The target is a type II toxin-antitoxin system RelE/ParE family toxin from Hyphomicrobiales, and the sequence shown may be one domain of it.

Target sequence: MRRVLLTAAAQADIEEALDWYKERAPAVVPRFREALQVAVARIAENSKQFPILSHQTRRVLLRRFPYIVIFRETRDRAYIVAVFHASRDIRKFH

Starting binder, a nanobody (VHH) numbered sequentially along the chain: QVQLVESGGGLVQPGRSLRLSCAASGYDGIAITMAWYRQAPGKQRELVASIWLVWNTKYADSVKGRFTISRDNGKNTVYLQMNSLKPEDTAVYYCNVDNDDYWGQGTQVTVSS

Co-folded model of the target and the binder:
């Protein structure tokens, strides 16, 4: 399994999403966290299954949430670089 | 280069507490999973506790209710609060980023009368 790391920018994205749910639907927060865990596990197990967004980046849609995880890979690691609402224009990362 | 530095071990009597800390450096990013392992003489290294970001924790059955893993938000520092220590907790304790091949020297915990 490949080691998955989080950039500071992606951590801020996750905190922003969680803050939004905390204020509006706090019961959803544990499910959002679980969806992130599943996405991270899938990236660690088989990152190549996910479509290339641009250059060395790939995207994962969270299960049951309208959020996209953007990650890039090196030889031995995957870096989650953004987590944002699917309504945003993801082509900014190509 | 990756470096893992454990500290906080020592010799204590049964029933006492210790707090371990670990700093992991050389990663270009925030480790999502950090963990504590231990290895007693003549035994295999075993998982003690792991933490996913700052939220989800997992514990070995032998330490549940006595040990608490935690970490600084957004950093690669991890802690293990060890309460109600028993002689069977005697081991060298290691921190790790999950699925990593890098190991530090560890910190010795000895629980003895």
């Amino acid at each position: 399994m490949r080691r998955v790391l989080l950039t500071a920018a992606a951590q801020a994205d996750i905190e922003e999403a969680l803050d939004w749910y905390k204020e509006r639907a706090p019961a959803v927060v544990p499910r959002f966290r679980e969806a992130l865990q599943v996405a991270v596990a899938r990236i660690a197990e088989n990152s190549k299954q996910f479509p290339i967004l641009s250059h060395q980046t790939r995207r994962v849609l969270l299960r049951r949430f309208p959020y996209i995880v953007i990650f890039r890979e090196t030889r031995d690691r995957a870096y989650i670089v953004a987590v944002f609402h699917a309504s945003r224009d993801i082509r900014k990362f190509h | 280069q990756v470096q893992l530095v454990e500290s906080g071990g020592g010799l204590v009597q049964p029933g006492r507490s210790l707090r371990l800390s670990c700093a992991a450096s050389g990663y270009d990013g925030i480790a999502i999973t950090m963990a504590w392992y231990r290895q007693a003489p003549g035994k295999q290294r075993e998982l003690v506790a792991s933490i996913w970001l700052v939220w989800n924790t997992k514990y070995a059955d032998s330490v549940k209710g006595r040990f608490t893993i935690s970490r600084d938000n957004g950093k690669n520092t991890v802690y293990l609060q060890m309460n109600s220590l028993k002689p069977e907790d005697t081991a060298v304790y290691y921190c790790n980023v999950d699925n990593d091949d890098y190991w530090g020297q560890g910190t010795q915990v000895t629980v003895s009368s």

Every structure and binding outcome described here comes from a structure prediction model, not from an experiment.

## Trial 1: G29R + L53D

Two mutations go into the starting design, which is the first reference. G29 in CDR1 only grazes target residues L5 and L6, while L53 in CDR2 packs against target L6. G29R adds a long, positively charged side chain; L53D swaps an apolar one for an acid.

The result is a large predicted loss, and the reference stays as it was. The model no longer settles on a reliable placement, so there are no new contacts to read. A likely reason is that charged groups are poorly suited to a patch lined by leucines, though the pair doesn't show which mutation does more harm.

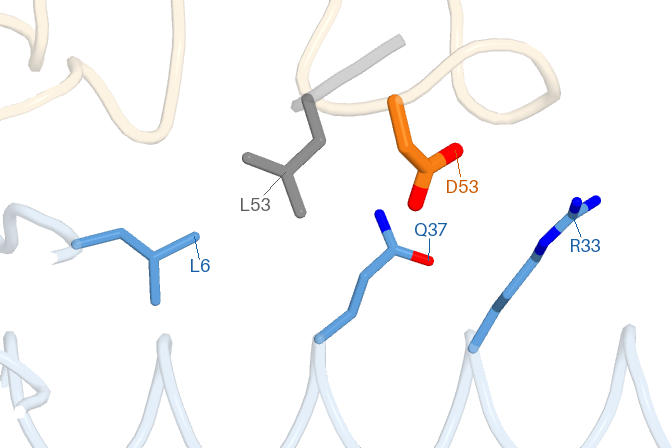
L53D in orange over the old leucine in gray, laid onto the earlier design's pose, with target residues L6, R33 and Q37 in blue. In every panel, a dashed line is a polar contact in that particular model; the description keeps to bonds found in a majority of the models.

## Trial 2: I32T + D100E

I32 in CDR1 sits among target residues V4, L5, L6 and V40. D100 in CDR3 packs on target R3 and forms a salt bridge with it. I32T brings in a smaller, more polar side chain, and D100E lengthens the acid while keeping its charge.

No predicted change follows, and neither mutation is carried forward. T32 keeps contact with V40 and its side chain H-bonds to the backbone of V4, but the packing on V4, L5 and L6 goes. E100 retains the salt bridge. The new H-bond may offset the lost apolar contact, although the pair can't confirm that.

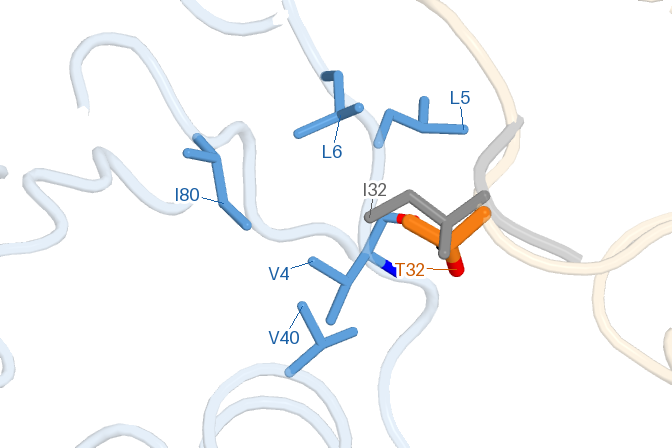
I32T beside target residues V4, L5, L6, V40 and I80.

## Trial 3: D98N

D98 in CDR3 lies close to target R3 but has little contact with it. Asparagine is nearly the same size as aspartate and lacks its negative charge.

The prediction is level with the reference, so D98 stays. N98 gains a side-chain H-bond to the backbone of V4, while binder Y27 loses its packing on R3. One contact gained against another lost may explain the flat result.

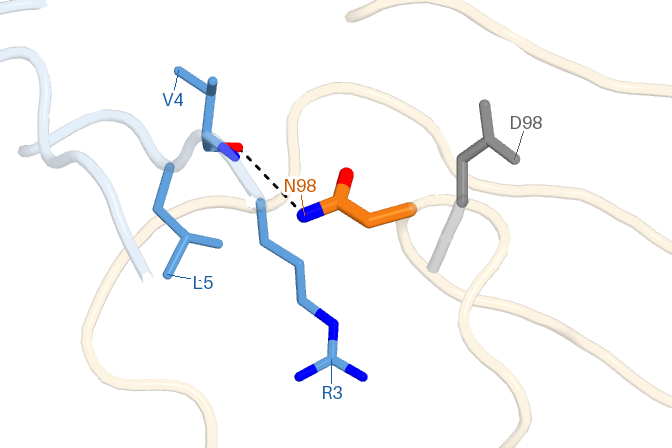
D98N beside target residues R3, V4 and L5.

## Trial 4: N56Y + N99D

N56 in CDR2 packs on target Q37 and H-bonds to it. N99 in CDR3 has no steady contact with the target. N56Y introduces a large aromatic ring with a hydroxyl, and N99D adds a negative charge.

This pair brings a predicted gain, and both mutations enter the reference. Y56 still packs on Q37, and its side chain now H-bonds to the backbone of E34. D99 makes no steady contact. Tyrosine's greater size and reach probably help at position 56, but D99 was changed at the same time and may contribute as well.

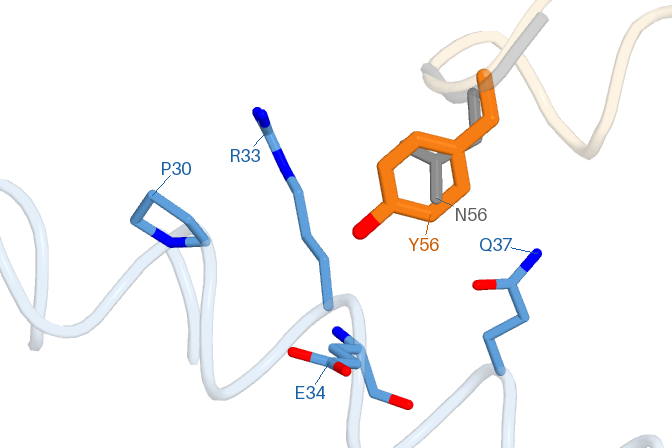
N56Y beside target residues P30, R33, E34 and Q37.

## Trial 5: G29M + D100E

G29 again skims L5 and L6, and D100 holds its salt bridge with R3. G29M adds a long apolar side chain where there was none; D100E is the same lengthening tried in trial 2.

There is no predicted change, and the reference is kept. M29 packs on L5, L6, T7 and Y79, a sizeable set of new contacts. Elsewhere, E100 has only slight contact with R3, D28 leaves Y79, and L53 leaves L6. D98 trades its packing on R3 for a backbone H-bond to the same residue. The apolar contacts won by methionine are plausibly cancelled by those lost around it.

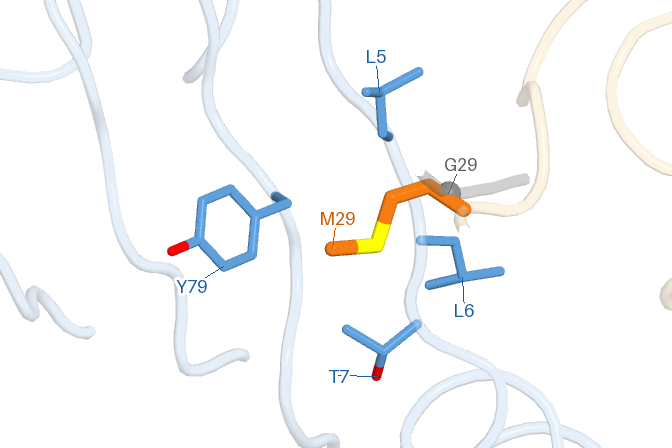
G29M beside target residues L5, L6, T7 and Y79.

## Trial 6: D98N

The mutation from trial 3 returns, now in a reference that carries Y56 and D99. Here D98 packs on target R3.

This time there is a predicted gain, and N98 joins the reference. Its side chain H-bonds to the backbone of V4, just as in trial 3. Since the same H-bond brought no benefit there, it can't be the whole explanation. The value of asparagine seems to depend on the surrounding design, and the contacts don't show how.

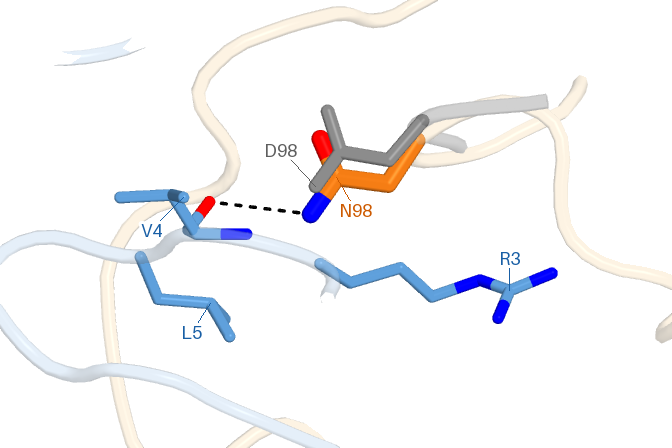
D98N, in the design carrying Y56 and D99, beside target residues R3, V4 and L5.

## Trial 7: Y27L

Y27 in CDR1 packs on target L5 in the current reference. Leucine is apolar too, but smaller, with neither ring nor hydroxyl.

The design is predicted to do about as well as before, and Y27 remains. L27 packs on L5 in the same way. One apolar side chain against another is probably enough here, with no clear need for an aromatic one.

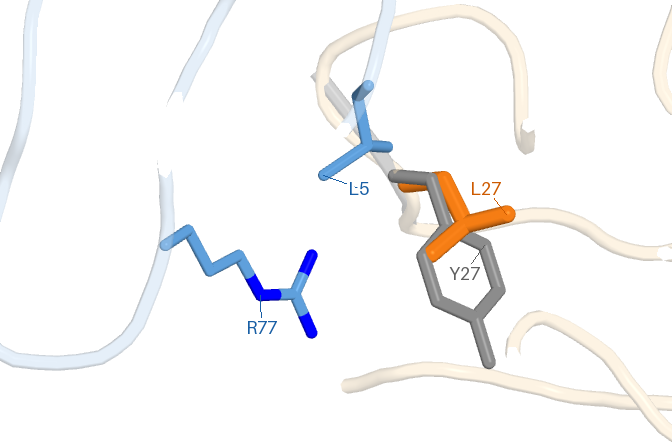
Y27L beside target residues L5 and R77.

## Trial 8: I32V

I32 packs on V4, L6 and V40 of the target. Valine keeps the apolar character and is slightly smaller.

The prediction barely moves, and isoleucine is retained. V32 still packs on V4 and V40, loses L6, and forms a backbone-to-backbone H-bond with V4. Nearby, W52 picks up L36 and Y56 picks up R33. Position 32 seems to tolerate a modest reduction in size, perhaps because the side chain remains apolar.

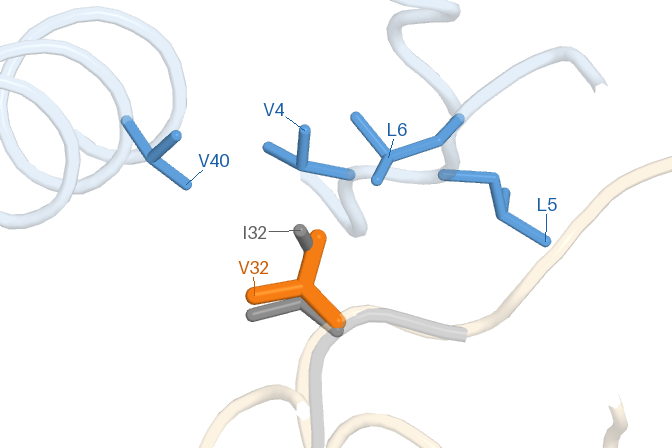
I32V beside target residues V4, L5, L6 and V40.

## Trial 9: L53I + N98D

L53 packs on target L6, and the side chain of N98 H-bonds to the backbone of V4. L53I exchanges one apolar side chain for another of equal size but different shape. N98D restores the aspartate that trial 6 replaced.

A large predicted loss follows, and both mutations are dropped. The model finds no dependable pose, so the contacts can't be compared. Restoring D98 alone would simply recreate the trial 4 design, which was predicted to bind better than the start. Much of the loss therefore seems to come with I53, which suggests that the shape of this side chain matters as well as its polarity.

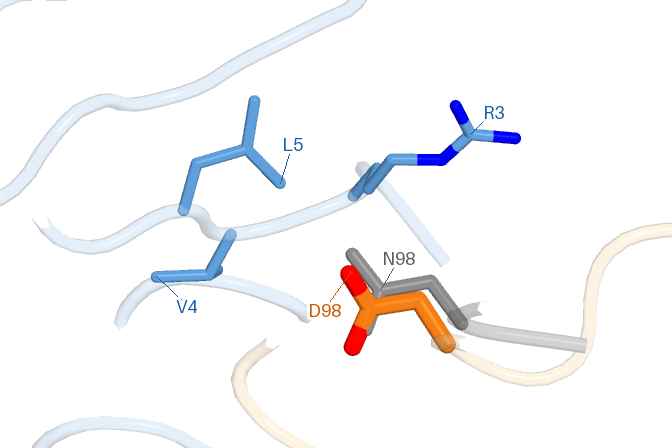
N98D beside target residues R3, V4 and L5.

## Trial 10: I30L + Y56H

I30 in CDR1 shares a backbone-to-backbone H-bond with target L6 and packs on L6 and Q11. Y56 packs on Q37, and its side chain H-bonds to the backbone of E34. I30L keeps the size and apolar character; Y56H puts in a smaller, more polar ring.

The pair meets a large predicted loss, and the reference stands. L30 reproduces every listed contact of I30. H56 packs on Q37 and H-bonds to it, but gives up E34. W52 gains L36, and Y27 loses L5. The lost reach to E34 may matter, yet the contacts don't account for so large a drop or settle which mutation causes it.

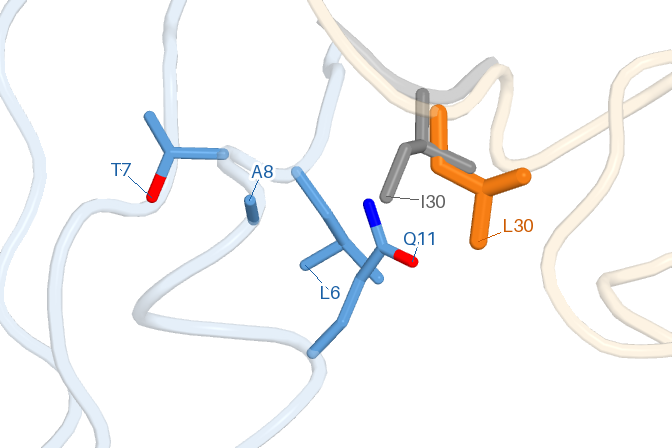
I30L beside target residues L6, T7, A8 and Q11.

## Trial 11: W52E

W52 in CDR2 lays its broad aromatic side chain against target Q37 and V40. Glutamate is smaller and negatively charged.

On its own, this mutation causes a large predicted loss, so tryptophan stays. E52 has only marginal contact with Q37 and V40. The effects spread: L53 no longer packs on L6, and Y56 loses its H-bond to the backbone of E34. An acid probably can't replace the apolar surface that tryptophan offers V40.

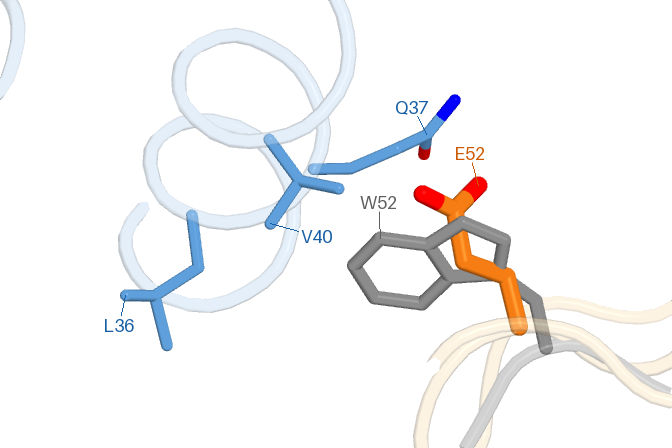
W52E beside target residues L36, Q37 and V40.

## Trial 12: Y56N + D99G

Y56 packs on Q37 and H-bonds through its side chain to the backbone of E34; D99 has no steady contact. Y56N restores the starting residue, while D99G removes the side chain and its charge.

The outcome is a large predicted loss, and Y56 and D99 both remain. N56 H-bonds to Q37 but no longer packs on it or reaches E34. G99 comes only marginally near R3. The smaller side chain at 56 is a likely contributor, with the share due to glycine unresolved.

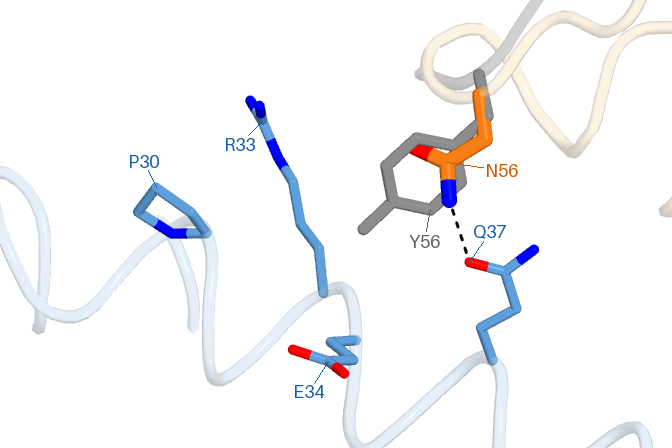
Y56N beside target residues P30, R33, E34 and Q37.

## Trial 13: Y27I + V54S

Y27 packs on target L5, and V54 in CDR2 has no steady contact. Y27I offers a smaller apolar side chain; V54S replaces an apolar one with a small polar one.

The two together give a predicted gain and become part of the reference. I27 touches L5 only lightly, and S54 still makes no steady contact. Y56 adds packing on R33, while L53 gives up L6. These mixed changes don't explain the improvement, and neither mutation can be credited alone.

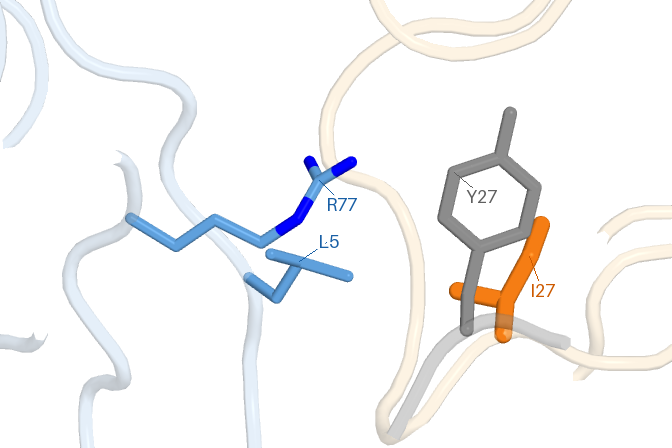
Y27I beside target residues L5 and R77.

## Trial 14: A31P + Y56N

A31 in CDR1 lies near L5 with little contact. Y56 now packs on R33 and Q37, with its side-chain H-bond to the backbone of E34. A31P adds some bulk, and Y56N again replaces the aromatic ring with a small amide.

This is a predicted loss, and neither mutation is kept. P31 makes slight contact with V4 and L5. N56 keeps Q37 but loses R33 and E34. L53 regains L6, yet D28 leaves Y79 and N73 loses its H-bonds to Q11 and E15. Asparagine is probably too small to cover what tyrosine does, though proline may share the blame.

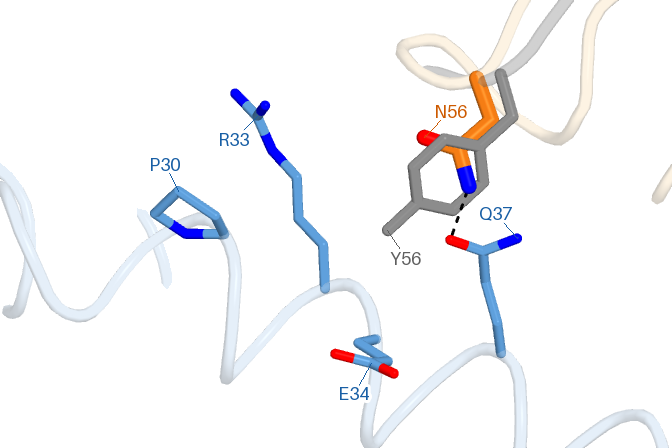
Y56N, in the design carrying I27 and S54, beside target residues P30, R33, E34 and Q37.

## Trial 15: I30Y

I30 pairs with target L6 through a backbone-to-backbone H-bond and packs on L6 and Q11. Tyrosine is much larger and carries a polar hydroxyl.

Tested alone, it gives a predicted loss, and I30 remains. Y30 shows the same listed contacts as isoleucine, so they don't explain the result. The extra bulk may simply be accommodated less well.

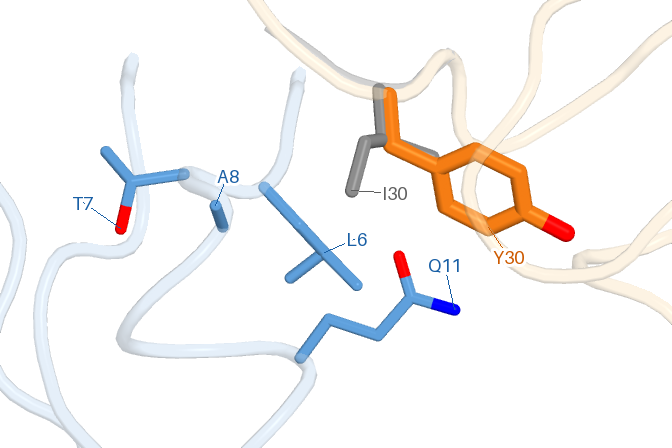
I30Y beside target residues L6, T7, A8 and Q11.

## Trial 16: I30T + Y56S

I30 makes the contacts just described, and Y56 holds R33, Q37 and the backbone of E34. Both mutations introduce small, polar side chains.

The model returns a large predicted loss, and the reference is unchanged. T30 keeps the backbone H-bond to L6 but not the packing on L6 and Q11. S56 has only slight contact with Q37. Lost size and apolar surface probably matter, but the pair leaves their shares open.

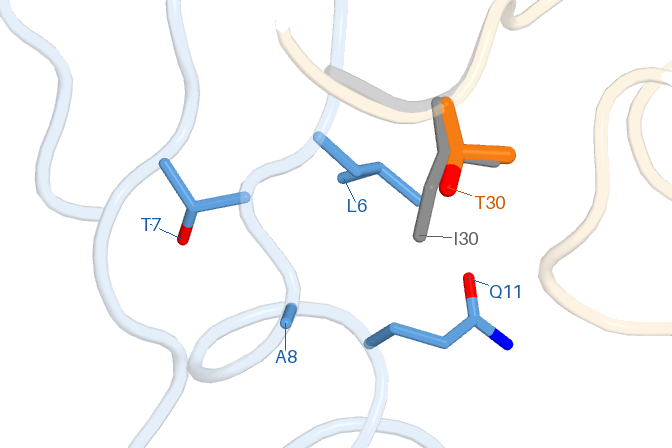
I30T beside target residues L6, T7, A8 and Q11.

## The final design

The best design is the reference set in trial 13. It carries Y27I, V54S, N56Y, D98N and N99D, and shows a large predicted gain over the start.

Final binder sequence: QVQLVESGGGLVQPGRSLRLSCAASGIDGIAITMAWYRQAPGKQRELVASIWLSWYTKYADSVKGRFTISRDNGKNTVYLQMNSLKPEDTAVYYCNVNDDDYWGQGTQVTVSS

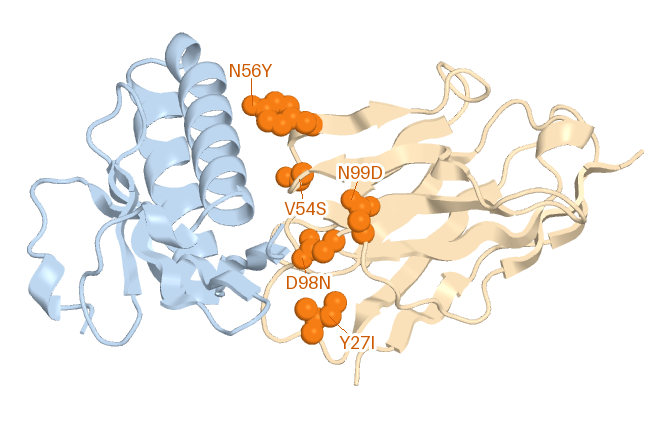
The whole final complex, with the target in pale blue, the binder in pale orange and the side chains that differ from the start as orange spheres.

## What this target wants from a binder

The predictions favor an apolar and aromatic CDR1 and CDR2 surface, with polar and acidic CDR3 residues beside target R3.

In CDR1, position 30 favors isoleucine: tyrosine alone brings a loss, and leucine and threonine both sit in losing pairs. Position 32 is more forgiving, with valine level alone and threonine level in a pair. Position 27 accepts leucine in place of tyrosine, and isoleucine there belongs to a gaining pair.

In CDR2, W52 should stay large and apolar rather than become acidic. W55 packs on target I14, L18, R33 and L36 but was never varied, so its importance is only inferred. Tyrosine is the best-supported choice at 56: it arrives in a gaining pair, and histidine, asparagine and serine all appear in losing ones. Leucine is the safer choice at 53, although its contact with L6 is absent from the final design.

In CDR3, an acid at 100 suits R3, and aspartate and glutamate are not clearly separated. Asparagine at 98 helps only in the later background. D99 is worth keeping, but its own effect is unproven. The framework residue N73, which H-bonds to Q11 and E15, was never tested.

The main things to avoid are acids in the apolar CDR2 surface and small polar replacements for Y56. Matching contacts are no guarantee either, since Y30 keeps those of isoleucine and is still predicted to do worse.